Tuning an antibody against FlbD

FlbD is a flagellar protein from Bacillaceae. The site considered here combines a helical stretch, carrying both charged and hydrophobic side chains, with strands near the start of the chain. The binder is an antibody Fv, made of heavy chain (HC) and light chain (LC) variable domains.

Target sequence: MMELTKLNGRPFVLNTTLIEQVEAAPDTTITLLNGNKIVVRESISEVMDLAERFYRRTWIPASRKGENA

Starting design: VH: QVQLVQSGAEVKKPGASVKVSCKGSGYTFTIYFMHWVRQAPGQRLEWIGEILPRLGYPRYNQKFKGRVTLTVDISASTAYMELSSLRSEDTAVYYCARENLRSFTAEIWGQGTLVTVSS VL: DVVMTQSPLSLPVTPGEPASISCRSSQSLLRSSGINWLNWYLQKPGQSPQLLIYGASKRASGVPDRFSGSGSGTDFTLKISRVEAEDVGVYYCMQDKSLPPTFGQGTKVEIK

Structure prediction before any mutation:
Amino acid sequence: MMELTKLNGRPFVLNTTLIEQVEAAPDTTITLLNGNKIVVRESISEVMDLAERFYRRTWIPASRKGENA
Amino acid sequence: QVQLVQSGAEVKKPGASVKVSCKGSGYTFTIYFMHWVRQAPGQRLEWIGEILPRLGYPRYNQKFKGRVTLTVDISASTAYMELSSLRSEDTAVYYCARENLRSFTAEIWGQGTLVTVSS
Amino acid sequence: DVVMTQSPLSLPVTPGEPASISCRSSQSLLRSSGINWLNWYLQKPGQSPQLLIYGASKRASGVPDRFSGSGSGTDFTLKISRVEAEDVGVYYCMQDKSLPPTFGQGTKVEIK
Repeated sequence: MMELTKLNGRPFVLNTTLIEQVEAAPDTTITLLNGNKIVVRESISEVMDLAERFYRRTWIPASRKGENA
Repeated sequence: QVQLVQSGAEVKKPGASVKVSCKGSGYTFTIYFMHWVRQAPGQRLEWIGEILPRLGYPRYNQKFKGRVTLTVDISASTAYMELSSLRSEDTAVYYCARENLRSFTAEIWGQGTLVTVSS
Repeated sequence: DVVMTQSPLSLPVTPGEPASISCRSSQSLLRSSGINWLNWYLQKPGQSPQLLIYGASKRASGVPDRFSGSGSGTDFTLKISRVEAEDVGVYYCMQDKSLPPTFGQGTKVEIK
């Protein structure tokens, strides 16, 4: 789980394991496994850093492989 | 409303074990990392480990290798820290702390549990 | 382990005046994302620690705006723009980039 910010400034909690892809188009757009898209204020690098930090601390398969350094 | 309530103070002899409980309320227990941190008298805070209740796989500070066990009871919304082979230098206040999902940082703290190890 | 060094270790203050606390890490806390994994805690006398600042500069919920954090990499600063009597206690910086997370020695802020 991670908390992110919608473009209107409202916070929301995202199940990190549901992320399929993250792209800039031009704002950061997260595509979920069910095909839904969420646009967030955080940069691609920020979203990926938070996702990697979550996966390094857990043993869960993800769209991006993470290992605890 | 979010609250962590820890078990009471304990006095133990060297070589014994202690198990401190931390009951969470007012939030979804399973999705937040729980941290354990201690503070010996007059000393800095020291991180012991963390556990995510949904997964049950703890991570430990290597300093406590083989002596600490973190567990959870999801049905009771309670986390436990067990420290074995106690020594006098293990005398400290032991805290549980819940991580926030935005900061990924311990933000809600229990009241602390004093563990005294003396002969 | 990453060593966190605070200065000063004791900081007597007059209410209404500014205060500044330095924290230095033995390794960079900056990740490629631009996030610094540096936090500040206050432990008031007889209380549990409370989070003040996370990500070097972001205030935790309910923390007054007189508290601000700055810095990047290895050097960080906590500032209190106008110290109040309720701000007394021990301030700790904490790194959370490398396992294990580690704390500074603490800075005791007290009214002189």

Every structure and binding outcome here is computed, and none is measured. Numbering runs sequentially along each chain shown, not by an antibody scheme. Binder residues are marked HC or LC, and unmarked residues belong to the target.

At the start, HC L101 and HC R102 lie against the target's strand around E3, while HC F104 sits among M2, R53 and F54. Along the helix, HC E50 and HC E99 pair with R57, and LC D96 pairs with R53. Each variant is built on the best design so far and compared with it.

1. Problem: Briefly, what does D to E at LC position 96 do to binding? Solution: Essentially nothing, by prediction. Like the aspartate, the glutamate forms a salt bridge with R53 and hydrogen bonds to it through its own backbone, so either length of acid seems to fit. New contacts elsewhere, including a salt bridge from LC K58 to E46, bring no clear benefit, and the starting design stays.

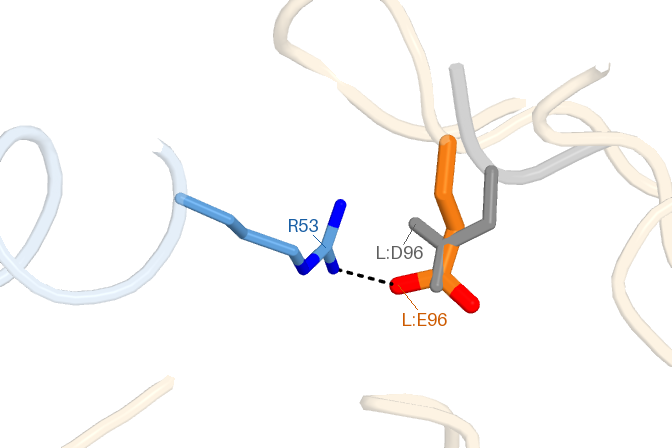
D to E at LC position 96 beside target R53, with the old side chain gray, the new one orange and the target blue. These views use one predicted model apiece and draw its polar contacts as dashes; only those that persist from model to model count as bonds in the text.

2. Problem: What is the verdict on R to N at HC position 102? Solution: Detrimental to predicted binding. The arginine forms salt bridges with E3 and E42 and hydrogen bonds to T5 and the backbone of L4. Asparagine is shorter and neutral, so it probably cannot span that network, though the variant has no reliable modelled placement to confirm this. The arginine stays.

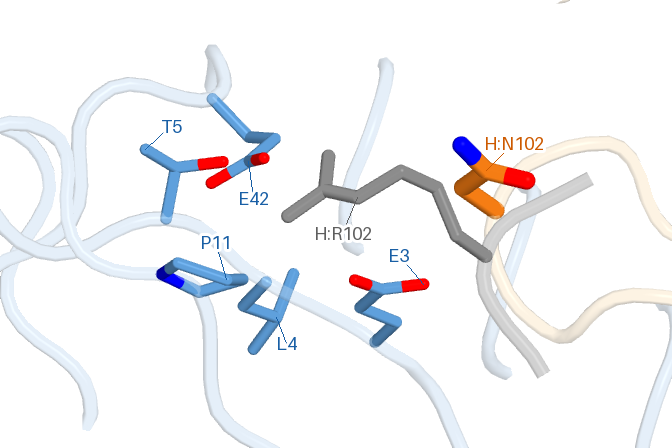
R to N at HC position 102, with target E3, L4, T5 and E42.

3. Problem: Does F to E at HC position 104 leave binding intact? Solution: Yes, predicted binding is essentially untouched. The phenylalanine rests against M2, R53 and F54. The glutamate gives up M2 and F54 but touches L50 and adds a salt bridge to R53, while HC L101 loses its backbone hydrogen bond with E3. Gains and losses may cancel in this setting, and the mutation is not kept.

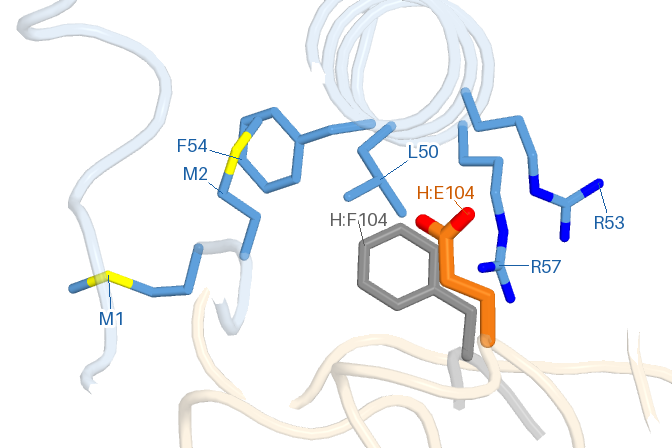
F to E at HC position 104, with target M2, L50, R53 and F54.

4. Problem: Is L to Y at HC position 52 good or bad news for binding? Solution: Good news: predicted binding rises. The leucine only grazes F54 and T58, whereas the tyrosine settles against both. Its larger aromatic ring probably fills space beside the helix that leucine leaves open. This variant becomes the best design so far.

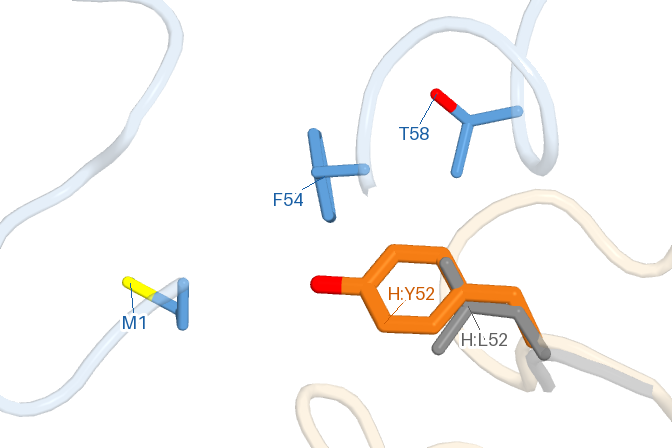
L to Y at HC position 52, with target M1, F54 and T58.

5. Problem: With I to G at HC position 31 and Y to F at HC position 57, is the binder stronger or weaker? Solution: Neither; predicted binding is comparable. The glycine loses the isoleucine's contact with M1, and the phenylalanine brushes W59 where the tyrosine leans on I60. HC R102 also loses its links to L4, T5 and E42. The contacts do not explain why these losses cost so little. Neither mutation is kept.

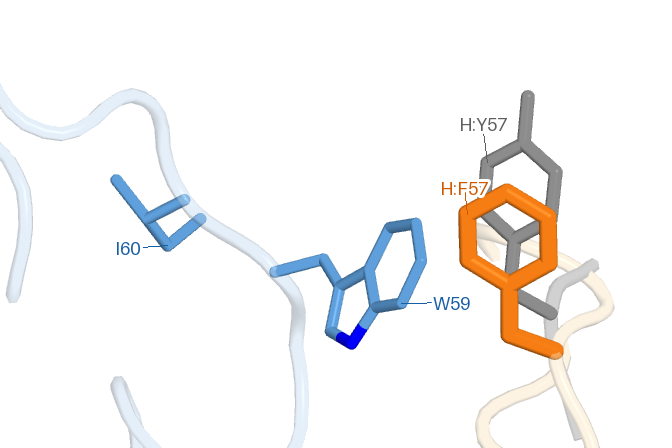
Y to F at HC position 57, with target W59 and I60.

6. Problem: Does L to R at HC position 101 strengthen binding? Solution: No, predicted binding gets far weaker. The leucine nestles among M1, M2 and V13 while its backbone hydrogen bonds to that of E3. With arginine, the binder cannot be placed with confidence. A long, charged side chain likely suits this hydrophobic patch poorly, and the leucine stays.

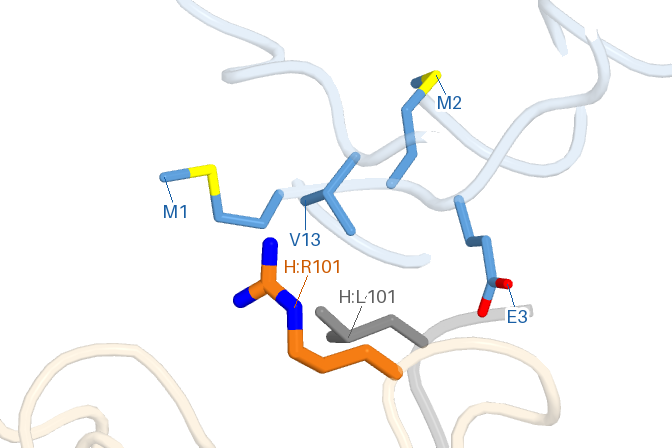
L to R at HC position 101, with target M1, M2, E3 and V13.

7. Problem: In brief, how do Y to E at HC position 57 and R to T at HC position 102 affect binding? Solution: They are predicted to impair it severely. The mutations remove the ring that meets I60 and the positive charge that pairs with E3 and E42, and no dependable model of the complex emerges. Losing the arginine plausibly contributes, as in variant 2, but the effects cannot be separated. Both mutations are dropped.

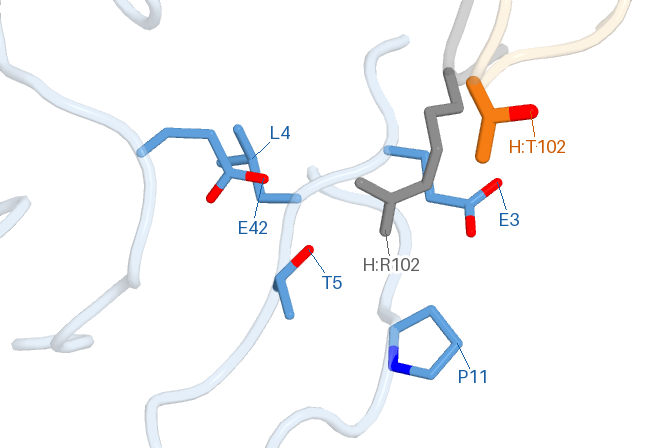
R to T at HC position 102, with target E3, L4, T5 and E42.

8. Problem: What is the verdict on E to D at HC position 50 with P to Y at LC position 101? Solution: Beneficial, by prediction. The shorter acid gives up the glutamate's salt bridge to R57, and the tyrosine lightly touches R53 and R57, where the proline makes no lasting contact. Elsewhere, HC L101 gains packing against E3 and HC R102 loses its hydrogen bond to L4. These changes do not clearly explain the gain or assign it to either mutation. Both are carried forward.

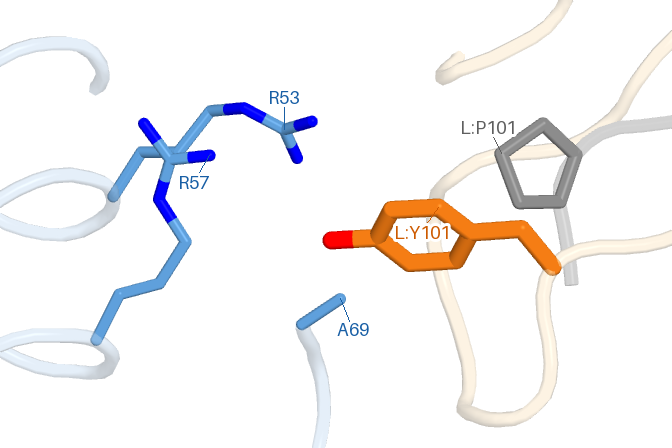
P to Y at LC position 101, with target R53, R57 and A69.

9. Problem: Do L to Q at HC position 101 and Y to F at LC position 101 leave binding intact? Solution: No, predicted binding falls sharply. The binder's placement becomes uncertain, so no new contacts can be read. Polar glutamine may be a poor match for the leucine's neighbours M1, M2 and V13, in line with variant 6, although the loss of the tyrosine's hydroxyl could also matter. Neither mutation is kept.

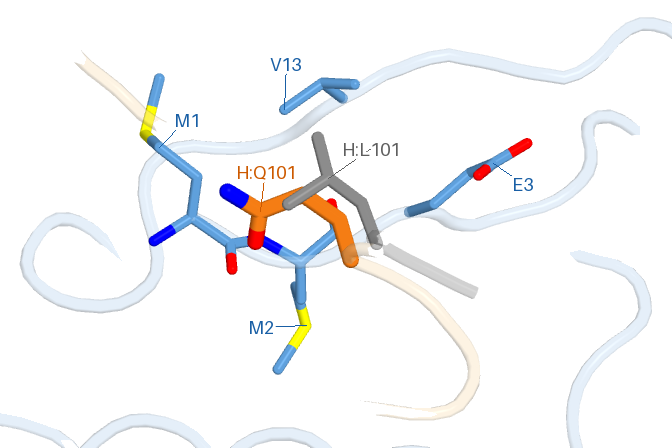
L to Q at HC position 101, with target M1, M2, E3 and V13.

10. Problem: Are F to W at HC position 104 and S to K at LC position 33 good or bad news? Solution: Bad news: predicted binding suffers. The tryptophan still meets M2, L50, R53 and F54 but lacks the phenylalanine's backbone hydrogen bond to R53. The lysine loses the serine's hydrogen bond to D49 and only skims S45. The whole binder shifts, bringing LC I35 against L50 and parting HC Y52 from F54. Extra bulk at either position could be responsible, and both mutations are dropped.

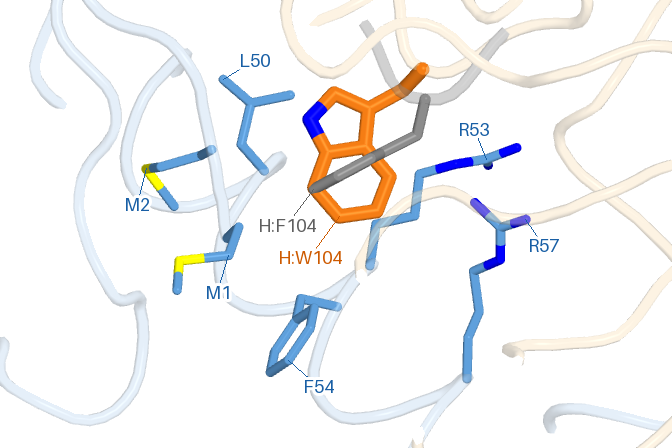
F to W at HC position 104, with target M2, L50, R53 and F54.

11. Problem: Would K to F at LC position 97 make a stronger or weaker binder? Solution: Stronger, as modelled. The lysine has no consistent target contact, and the phenylalanine just reaches A69. Meanwhile, the backbones of HC F104 and LC D96 lose their hydrogen bonds to R53, and LC R31 loses its salt bridge to D49. The contacts do not account for the improvement, but this is now the best design so far.

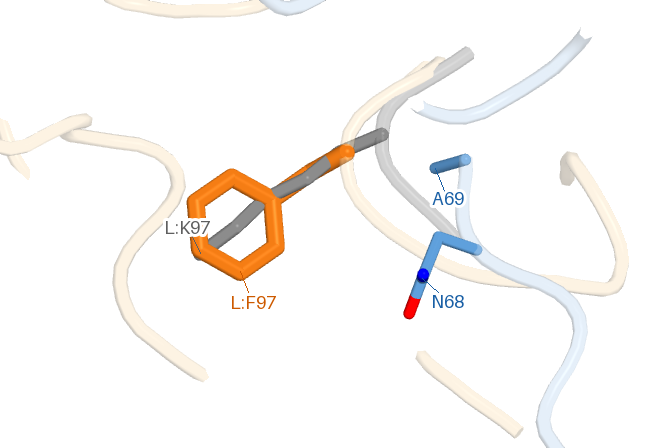
K to F at LC position 97, with target N68 and A69.

12. Problem: Does D to E at HC position 50 strengthen binding? Solution: No, predicted binding gets weaker. The aspartate hardly reaches R57, and the glutamate restores the salt bridge. However, HC L101 loses packing against M2 and E3, and HC F104 loses L50. The longer acid may make its bridge at the expense of fit elsewhere, which would also agree with variant 8. The aspartate stays.

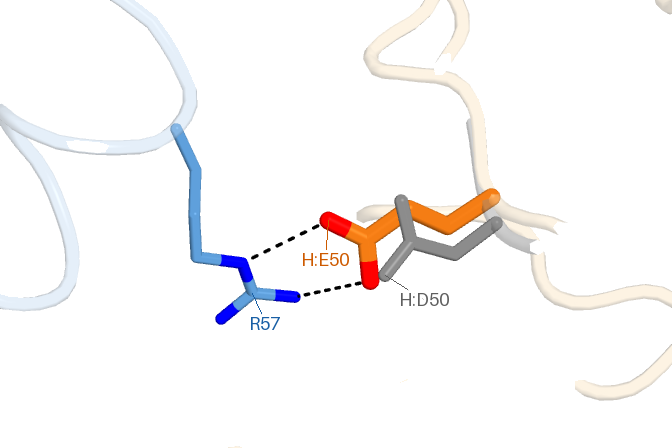
D to E at HC position 50, with target R57.

13. Problem: Briefly, what do Y to G at HC position 57 and W to E at LC position 37 do to binding? Solution: They impair it greatly in the prediction. The tryptophan lies against D49 and R53 and hydrogen bonds to D49. The glutamate gains a salt bridge with R53 but loses D49, whose negative charge may repel it. At HC position 57, a faint contact with R64 gives way to one with W59, and glycine may also loosen the loop. Either mutation could contribute, and neither is kept.

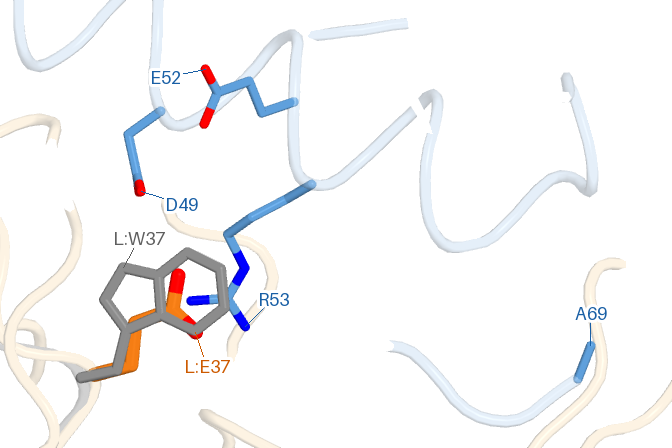
W to E at LC position 37, with target D49, E52 and R53.

14. Problem: What is the verdict on F to E at HC position 104 in the current design? Solution: Strongly detrimental to predicted binding. The glutamate again trades M2 and F54 for a salt bridge to R53, and HC L101 again loses its backbone bond with E3. This time LC W37 also lets go of D49. Since the same mutation is neutral in variant 3, its cost appears to depend on the surrounding interface. The phenylalanine stays.

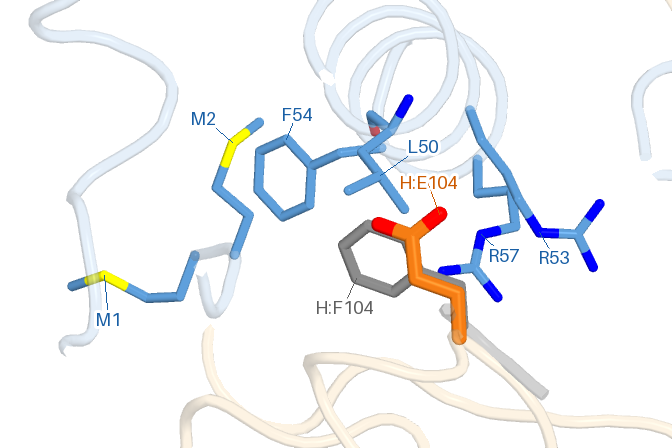
F to E at HC position 104, with target M2, L50, R53 and F54.

15. Problem: Do A to M at HC position 106 and W to Y at LC position 37 leave binding intact? Solution: Yes, and they are predicted to improve it. The tyrosine keeps the tryptophan's contacts with D49 and R53 and adds a hydrogen bond to R56. The backbone of HC S103 now bonds to R53, and HC F104 exchanges M2 for R57. Neither alanine nor methionine steadily touches the target, but an indirect effect is possible, so the credit belongs to the pair. Both are kept.

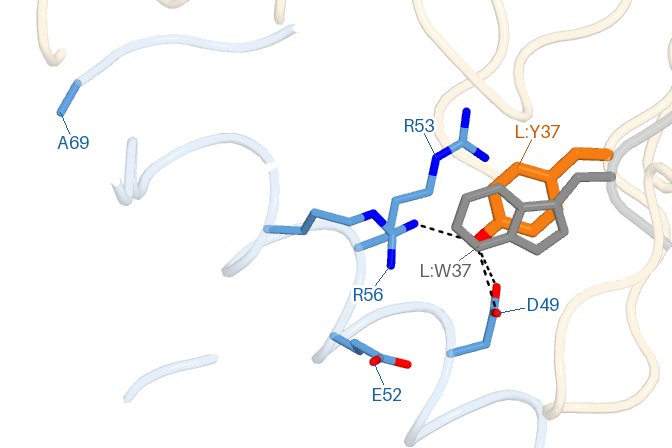
W to Y at LC position 37, with target D49, R53 and R56.

Variant 15 is the best design overall, with a confidently modelled interface and far better predicted binding than the start. Its HC carries E to D at position 50, L to Y at position 52 and A to M at position 106. Its LC carries W to Y at position 37, K to F at position 97 and P to Y at position 101.

Final design: VH: QVQLVQSGAEVKKPGASVKVSCKGSGYTFTIYFMHWVRQAPGQRLEWIGDIYPRLGYPRYNQKFKGRVTLTVDISASTAYMELSSLRSEDTAVYYCARENLRSFTMEIWGQGTLVTVSS VL: DVVMTQSPLSLPVTPGEPASISCRSSQSLLRSSGINYLNWYLQKPGQSPQLLIYGASKRASGVPDRFSGSGSGTDFTLKISRVEAEDVGVYYCMQDFSLPYTFGQGTKVEIK

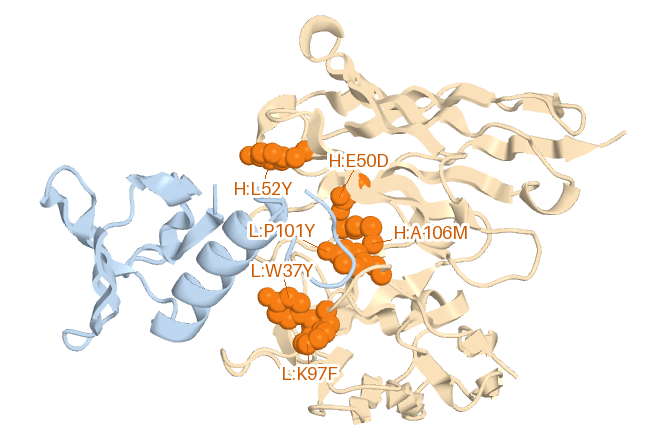
The final complex, with the target pale blue, the binder pale orange and side chains that differ from the start as orange spheres.

So what does FlbD want from a binder? At the strands, the predictions favor a hydrophobic leucine at HC position 101 against M1, M2 and V13, and a long, positive arginine at HC position 102 for E3 and E42. On the helix, they favor aromatic rings: HC Y52 against F54 and T58, and HC F104 against L50, R53 and F54. The acids HC E99 and LC D96 pair with R57 and R53, while LC S33 and LC Y37 hydrogen bond to D49. LC F97 and the shorter acid at HC position 50 are also preferred, despite little direct contact.

The predictions argue against polar or charged residues at HC position 101, short neutral ones at HC position 102 and, in the improved interface, glutamate at HC position 104. Glutamate at LC position 37, lysine at LC position 33 and tryptophan at HC position 104 are suspect too, though each appears only alongside another mutation. Across this site, the predictions favor preserving close packing over trading it for an extra salt bridge.